# Side-chain replacements in a minibinder against a transposase InsH N-terminal domain protein

The starting design is a three-helix minibinder of 65 residues, modelled against the transposase InsH N-terminal domain-containing protein of a SAR324 cluster bacterium.

Target sequence: MKGKSPDSSQTSFLLMNGLCEQLNPRHSIYQLSKIIDWESLENDFTRLYSRRGRPAKPVRLMISLLLLKQLHDLSDDQVVEGWIENPYWQLLSGEHELQWSAPVASSDLTHFRKSVLVKRVPRVS

Starting design: SPETQQANLQALAIVNLEAIGSSSGLGYRAYKRLFREYKRKIQGARSEEELRRILDEFEEAIERQ

Predicted structure:
Amino acid sequence: MKGKSPDSSQTSFLLMNGLCEQLNPRHSIYQLSKIIDWESLENDFTRLYSRRGRPAKPVRLMISLLLLKQLHDLSDDQVVEGWIENPYWQLLSGEHELQWSAPVASSDLTHFRKSVLVKRVPRVS
Amino acid sequence: SPETQQANLQALAIVNLEAIGSSSGLGYRAYKRLFREYKRKIQGARSEEELRRILDEFEEAIERQ
Repeated sequence: MKGKSPDSSQTSFLLMNGLCEQLNPRHSIYQLSKIIDWESLENDFTRLYSRRGRPAKPVRLMISLLLLKQLHDLSDDQVVEGWIENPYWQLLSGEHELQWSAPVASSDLTHFRKSVLVKRVPRVS
Repeated sequence: SPETQQANLQALAIVNLEAIGSSSGLGYRAYKRLFREYKRKIQGARSEEELRRILDEFEEAIERQ
């Protein structure tokens, strides 16, 4: 990277024209990304990670991947692969600019799901 | 807003349903049938308490398979 130089009109232009300005606001996933109160939803899930299994990845990303899995009936690997190819999925997950690489390993999804189960169901044998 | 509250509840429910179902060990067809039924129930839920009850029922249904 040439530092921020050319922090060029091209680079600045891309920053001004992030995903939400480049994508169609009538797209259903775009609308979903705007309807959800991510702060409230993330607060609900932050308590899942307070002691153990603190995720290396943003909670919004993990939630979005699991939602997309169910919306499209995909495996963990398939949703991660699809995310790389779909800017609407990247927008939903909180990205401001296009990403070209997988956001997580599929094992990160497994870990996140286990954290949800621990919080939801106390262990009573 | 009511739309946002509903969307947040749906997102919360779907994530929990996914976590429960994926850890269950069910065959694909049984999983899809139960998941579809309980996803529809979640879509009708209007409170967190109702949502928790639906998720508990889903876990019990999975254990009976």

Helix 1 supplies most of the interface. Its T4 and N8 hydrogen-bond to the target backbone, its middle lies against hydrophobic target residues F45, I63, L66 and L67, and its E18 pairs with target K69 and R113. Helix 2 meets target Q70 and D73, while helix 3 reaches target R120. All structures and binding effects here are computed rather than measured. Each mutant is built on, and compared with, the best design so far, called the baseline; replacements are always in the binder.

(1) K32R with L55Q: predicted binding holds steady versus the baseline. On helix 2, position 32 trades a salt bridge with target D73 for a hydrogen bond to target Q70. On helix 3, position 55 loses its backbone hydrogen bond to target R120. Either the old contacts matter little or the changes offset each other, and neither replacement is kept.

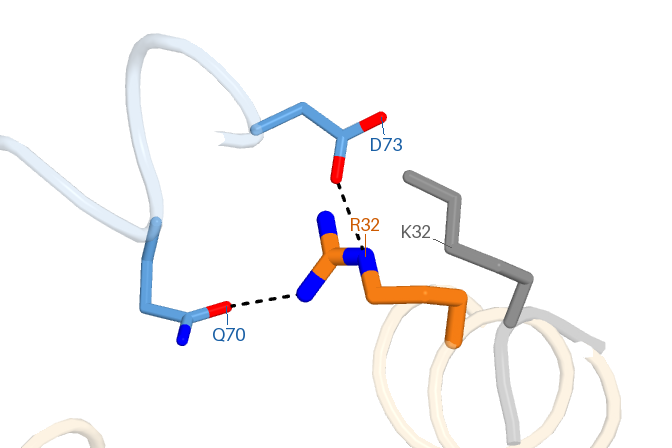
K32R beside target Q70 and D73, with the old side chain in gray, the new one in orange and target residues in blue. Only one of the repeated predictions is pictured each time, with dashes for its possible hydrogen bonds; the text follows the consensus of the predictions, so the two can differ.

(2) Taken together, N16I and F35Q appear to favor binding in the model. N16 on helix 1 only grazes the target, whereas isoleucine rests against target Y49 and V116, and binder L12 also gains contact with that tyrosine. On helix 2, glutamine hydrogen-bonds to target Q70, where phenylalanine merely packs. Both side chains plausibly suit their neighbors better, but their contributions cannot be separated. Both enter the baseline.

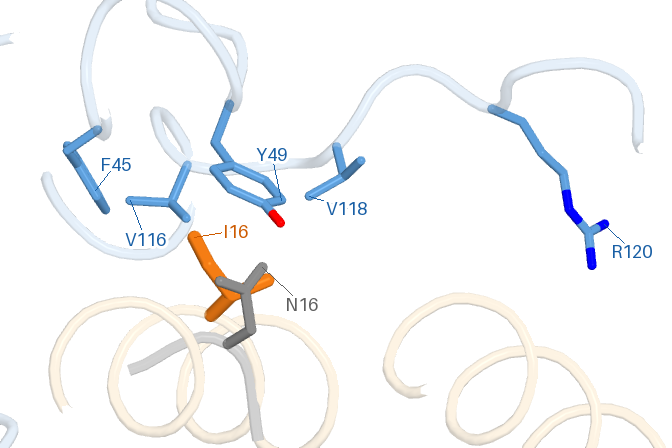
N16I with target F45, Y49, V116 and R120.

(3) With E60W, the binder is expected to hold the target about as strongly. The helix 3 glutamate has no lasting partner on the target, and tryptophan only brushes target R123, so its large ring probably finds little to cover. E60 stays.

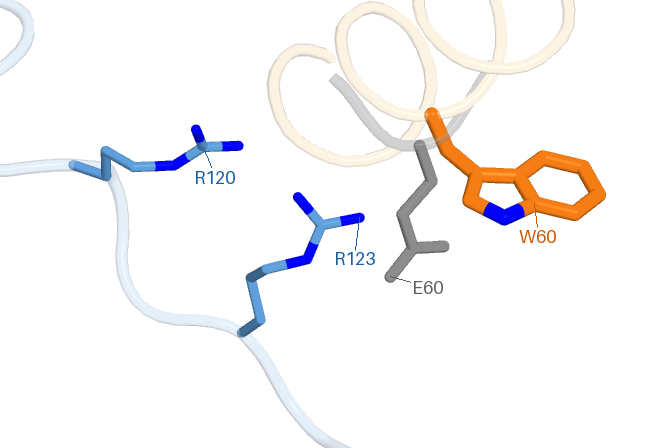
E60W with target R120 and R123.

(4) E63T seems not to matter for predicted binding. Neither side chain engages the target consistently from this site near the end of helix 3, and the baseline is unchanged.

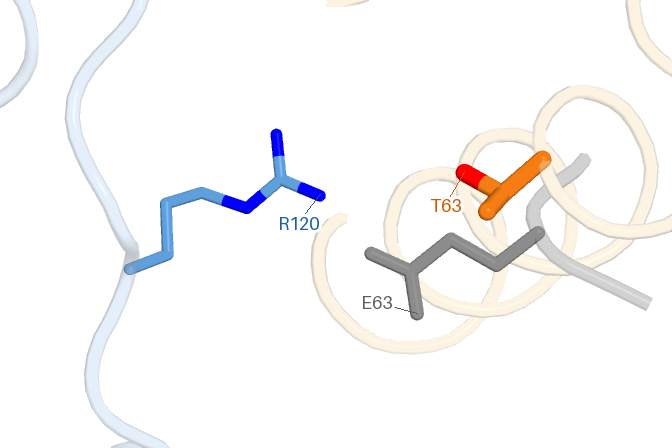
E63T with target R120.

(5) N8E: predicted binding deteriorates sharply. N8 on helix 1 lies against target D37 and hydrogen-bonds to its backbone, whereas the mutant cannot be placed reliably on the target. Glutamate is longer, lacks the amide's hydrogen-bond donor and would bring negative charge near an aspartate, any of which could contribute. N8 is retained.

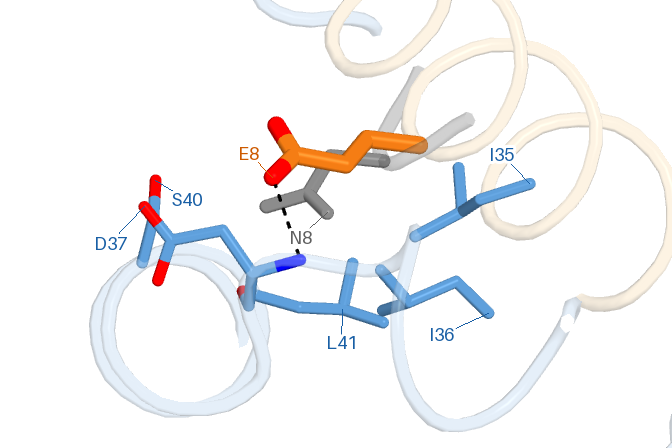
N8E with target I35, I36, D37, S40 and L41.

(6) As a pair, A11F and A19M appear to disfavor modelled binding. Both enlarge helix 1 alanines: F11 adds target L32 and I36 to its contact with target L67, and M19 reaches beyond target R113 and V116 to target F45, L66 and L117. The binder shifts, however, and its T4 loses hold of target I35 and D37, while its L12 leaves target Y49. The added bulk may lever the helix out of position. The pair is discarded.

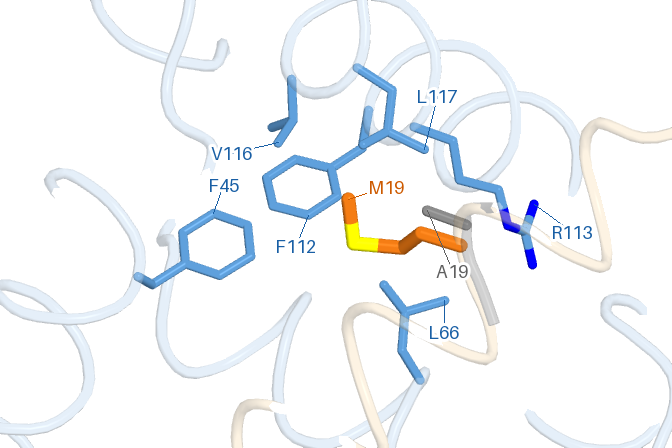
A19M with target F45, L66, R113, V116 and L117.

(7) Given V15M, the binder is predicted to bind less strongly. V15, in the middle of helix 1, touches target F45, I63, L66 and L67; methionine keeps only target F45 and I63. The pose moves, bringing binder K39 against target Q70 and taking binder A19 off target R113. Compact, branched valine seems the better fit for this hydrophobic patch, and it remains.

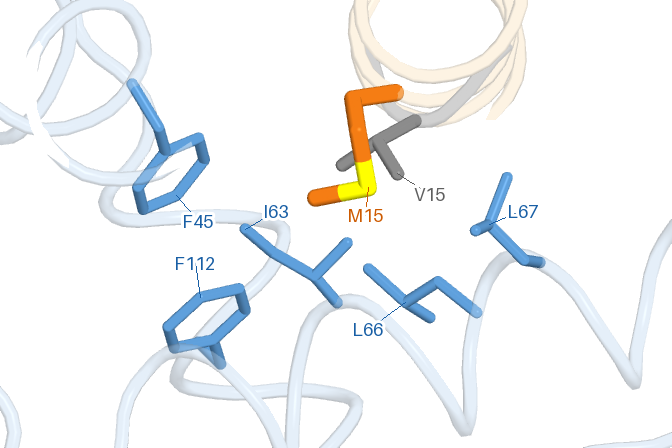
V15M with target F45, I63, L66, L67 and F112.

(8) Combining Q35I with E48I seems to hurt computed binding. Position 35 loses its hydrogen bond to target Q70, as does binder E18, and binder L12 and I16 leave target Y49. On helix 3, E48I removes a negative charge near target D44 but gives up packing against target L48. The lost hydrogen bonds are a plausible cause, although this mutant cannot separate the replacements. Neither is adopted.

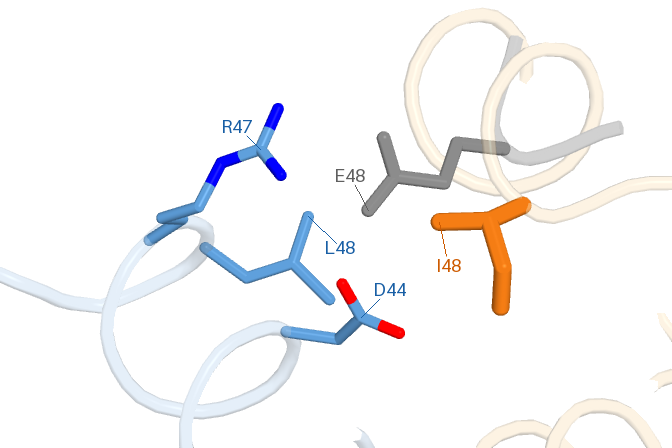
E48I with target D44, R47 and L48.

(9) N8M: predicted binding falls far below the baseline. No dependable pose emerges. Methionine is uncharged, so repulsion cannot be the whole explanation at this position; loss of asparagine's hydrogen bond to the target D37 backbone would account for both N8E and N8M. The asparagine stays.

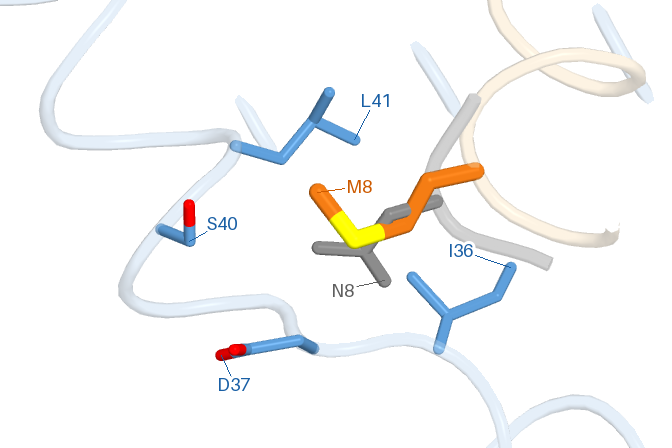
N8M with target I36, D37, S40 and L41.

(10) Together, A7L and E18P appear to disfavor predicted binding severely. In the baseline, A7 only skims target I35 and I36, while E18 forms salt bridges with target K69 and R113 and a hydrogen bond with target Q70. The mutant has no trustworthy placement and is dropped. Proline would remove those polar contacts and could distort helix 1, making it the likelier cause, though A7L is not excluded.

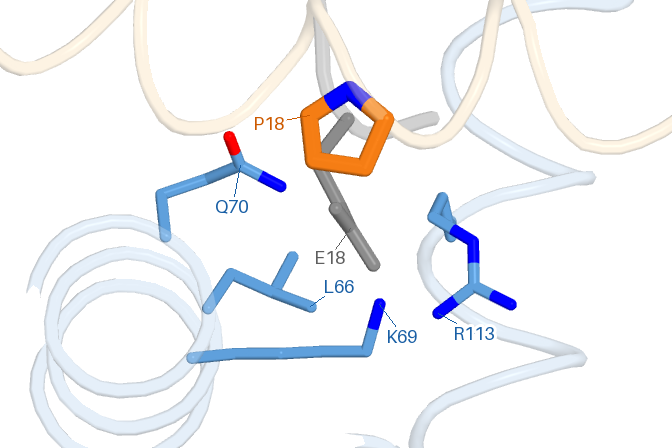
E18P with target L66, K69, Q70 and R113.

(11) Carrying S22L and E48I, the binder is expected to bind about as strongly. Position 22 on helix 1 touches target R113 with either side chain, I48 makes no stable contact, and binder L12 leaves target Y49. Neither replacement is kept. Tolerance of E48I here suggests that Q35I causes the decline in mutant 8, unless S22L is compensating.

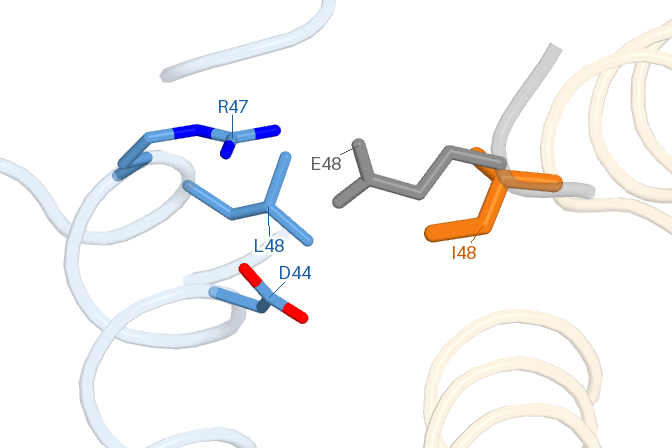
E48I with target D44, R47 and L48.

(12) L12A seems to help predicted binding greatly. On helix 1, alanine keeps the leucine's contact with target F45, although both it and binder I16 are now clear of target Y49. Meanwhile, binder R36 gains a salt bridge with target D73, and binder K39 settles against target Q70. Removing bulk may let the binder seat better and engage helix 2 more fully. L12A joins the baseline.

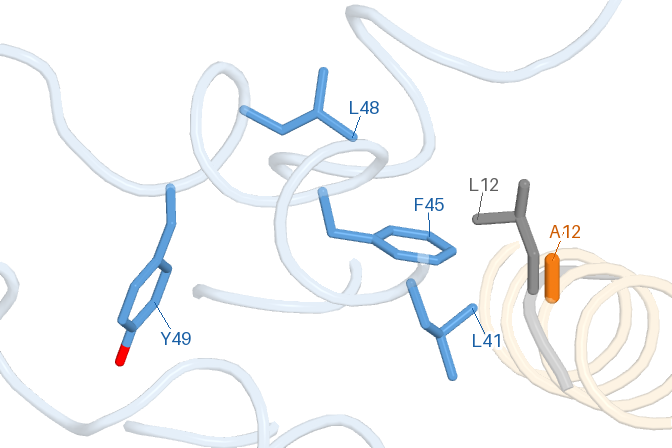
L12A with target L41, F45, L48 and Y49.

(13) Q5R with A12I: computed binding deteriorates. Position 5 on helix 1 has no persistent contact before or after. I12 touches target L41 as well as target F45, but binder I20 loses target L117. Although A12I is not isolated, the result agrees with a preference for a small residue at position 12. The baseline stands.

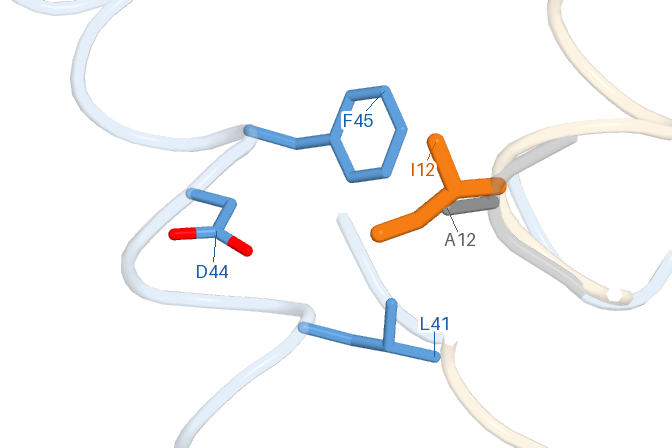
A12I with target L41, D44 and F45.

(14) Taken on its own, E18D appears to favor binding in the model. Aspartate preserves the salt bridges with target K69 and R113 and the hydrogen bond to target Q70, but no longer lies close to the negative target D76. Binder S22 gains a hydrogen bond to target K69, while binder V15 loses target L67. The shorter acid probably keeps the attraction with less repulsion, and it is carried forward.

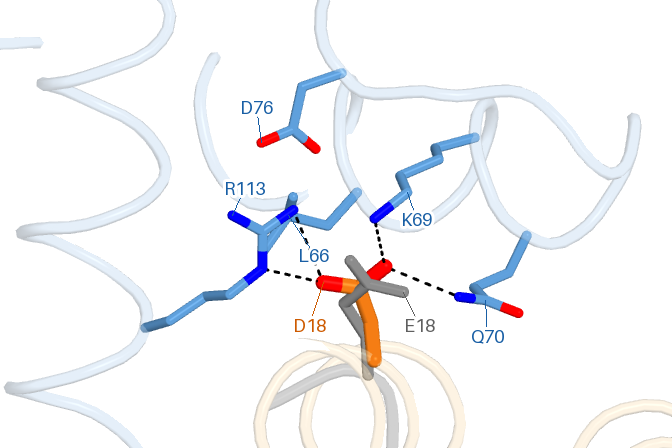
E18D with target K69, Q70, D76 and R113.

(15) With E3D and A11R, the binder is predicted to bind far less strongly. Both original residues make only glancing contacts from helix 1, E3 with target I35 and A11 with target I36, L41 and L67. The mutant yields no reliable pose and is set aside. A long, charged arginine facing that hydrophobic surface is the more plausible cause, though the two replacements are not tested apart.

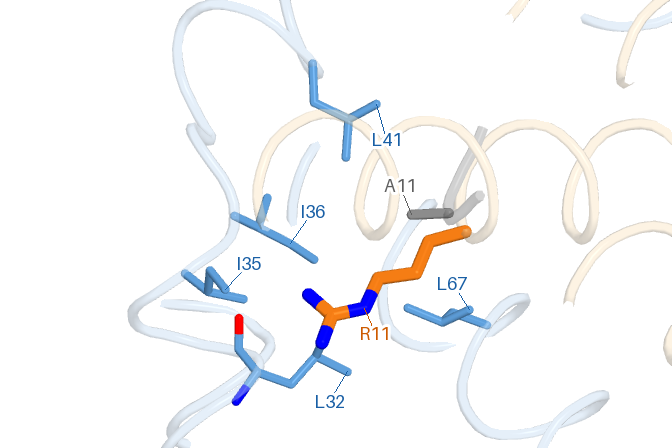
A11R, laid onto the earlier design's pose, with target L32, I36, L41 and L67.

(16) K32D seems to make little difference to predicted binding. The lysine's packing and salt bridge with target D73 disappear, and aspartate finds no regular partner. As in mutant 1, this bridge looks dispensable, although K32 stays in the baseline.

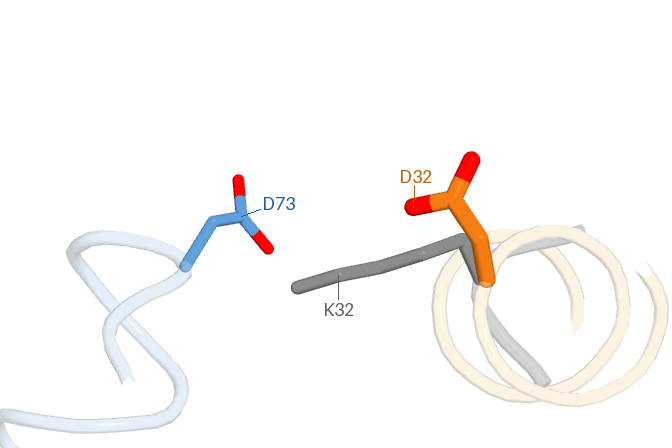
K32D with target D73.

(17) N8W: modelled binding deteriorates steeply. As with glutamate and methionine, no convincing pose is found. The bulky ring presumably cannot reproduce the small amide's hydrogen bond to the target D37 backbone, and N8 is kept.

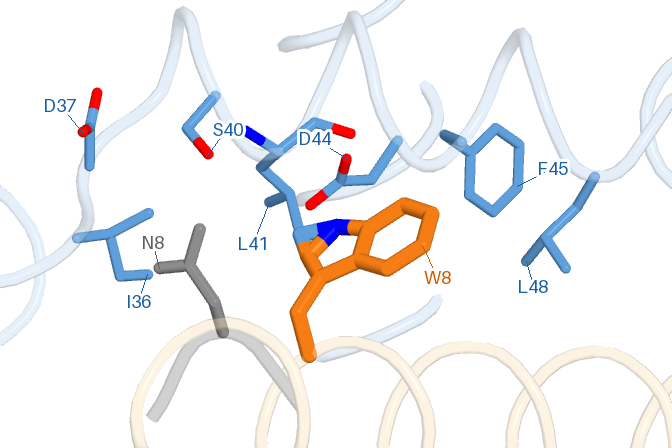
N8W with target D37, S40, L41, D44 and F45.

(18) By itself, I16V appears neutral for predicted binding. In this baseline I16 rests on target R120, whereas valine only lightly touches target V116, R120 and V121. The extra reach of isoleucine seems to add little, and the replacement is not adopted.

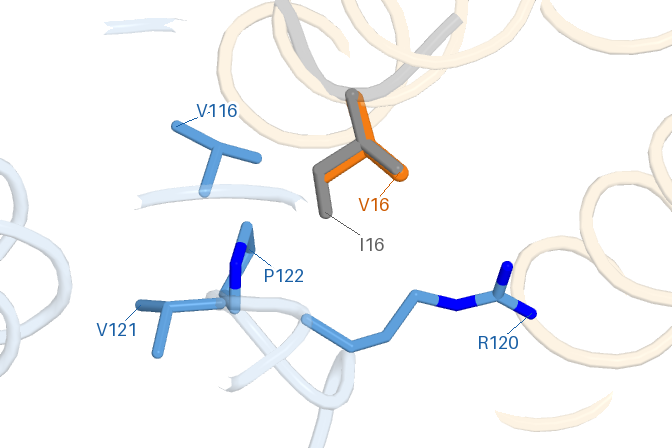
I16V with target V116, R120, V121 and P122.

The best design overall is mutant 14, which carries L12A, N16I, E18D and F35Q. It is predicted to bind far better than the starting design, and its interface is modelled with confidence.

Final design: SPETQQANLQAAAIVILDAIGSSSGLGYRAYKRLQREYKRKIQGARSEEELRRILDEFEEAIERQ

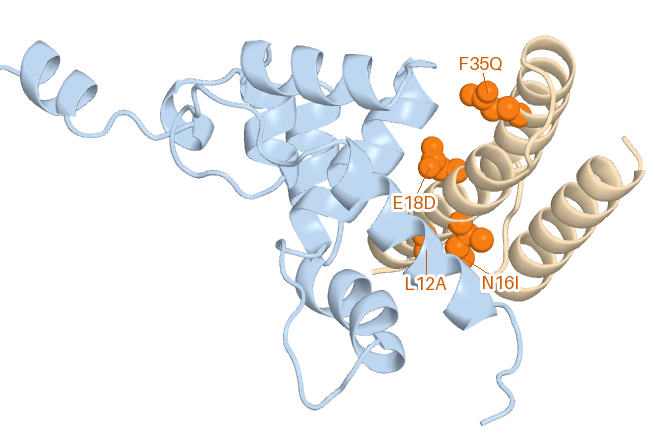
The final complex, with the target in pale blue, the binder in pale orange and side chains that differ from the start as orange spheres.

The predictions favor a binder whose first helix meets this target with compact side chains. They call for asparagine at position 8, bonded to the target D37 backbone; alanine at 12, against target F45; valine at 15, among target F45, I63 and L66; and aspartate at 18, pairing with target K69 and R113 while staying clear of target D76. Isoleucine and valine serve about equally at 16. Polar side chains appear to suit the helix 2 face opposite target Q70, although the support for Q35 is indirect, and in the final model binder Y31 and K39 supply that helix's hydrogen bonds instead. Binder D56 and E59 pair with target R120 but remain untested, while the replacements tried at 32, 60 and 63 change little.

The predictions argue against replacing N8 or enlarging positions 12 and 15. On the weaker evidence of paired replacements, they also discourage bulk at 11 and 19, charge at 11 and proline at 18. On this surface, a side chain that touches more of the target can still lower predicted affinity, probably by disturbing how the whole helix sits.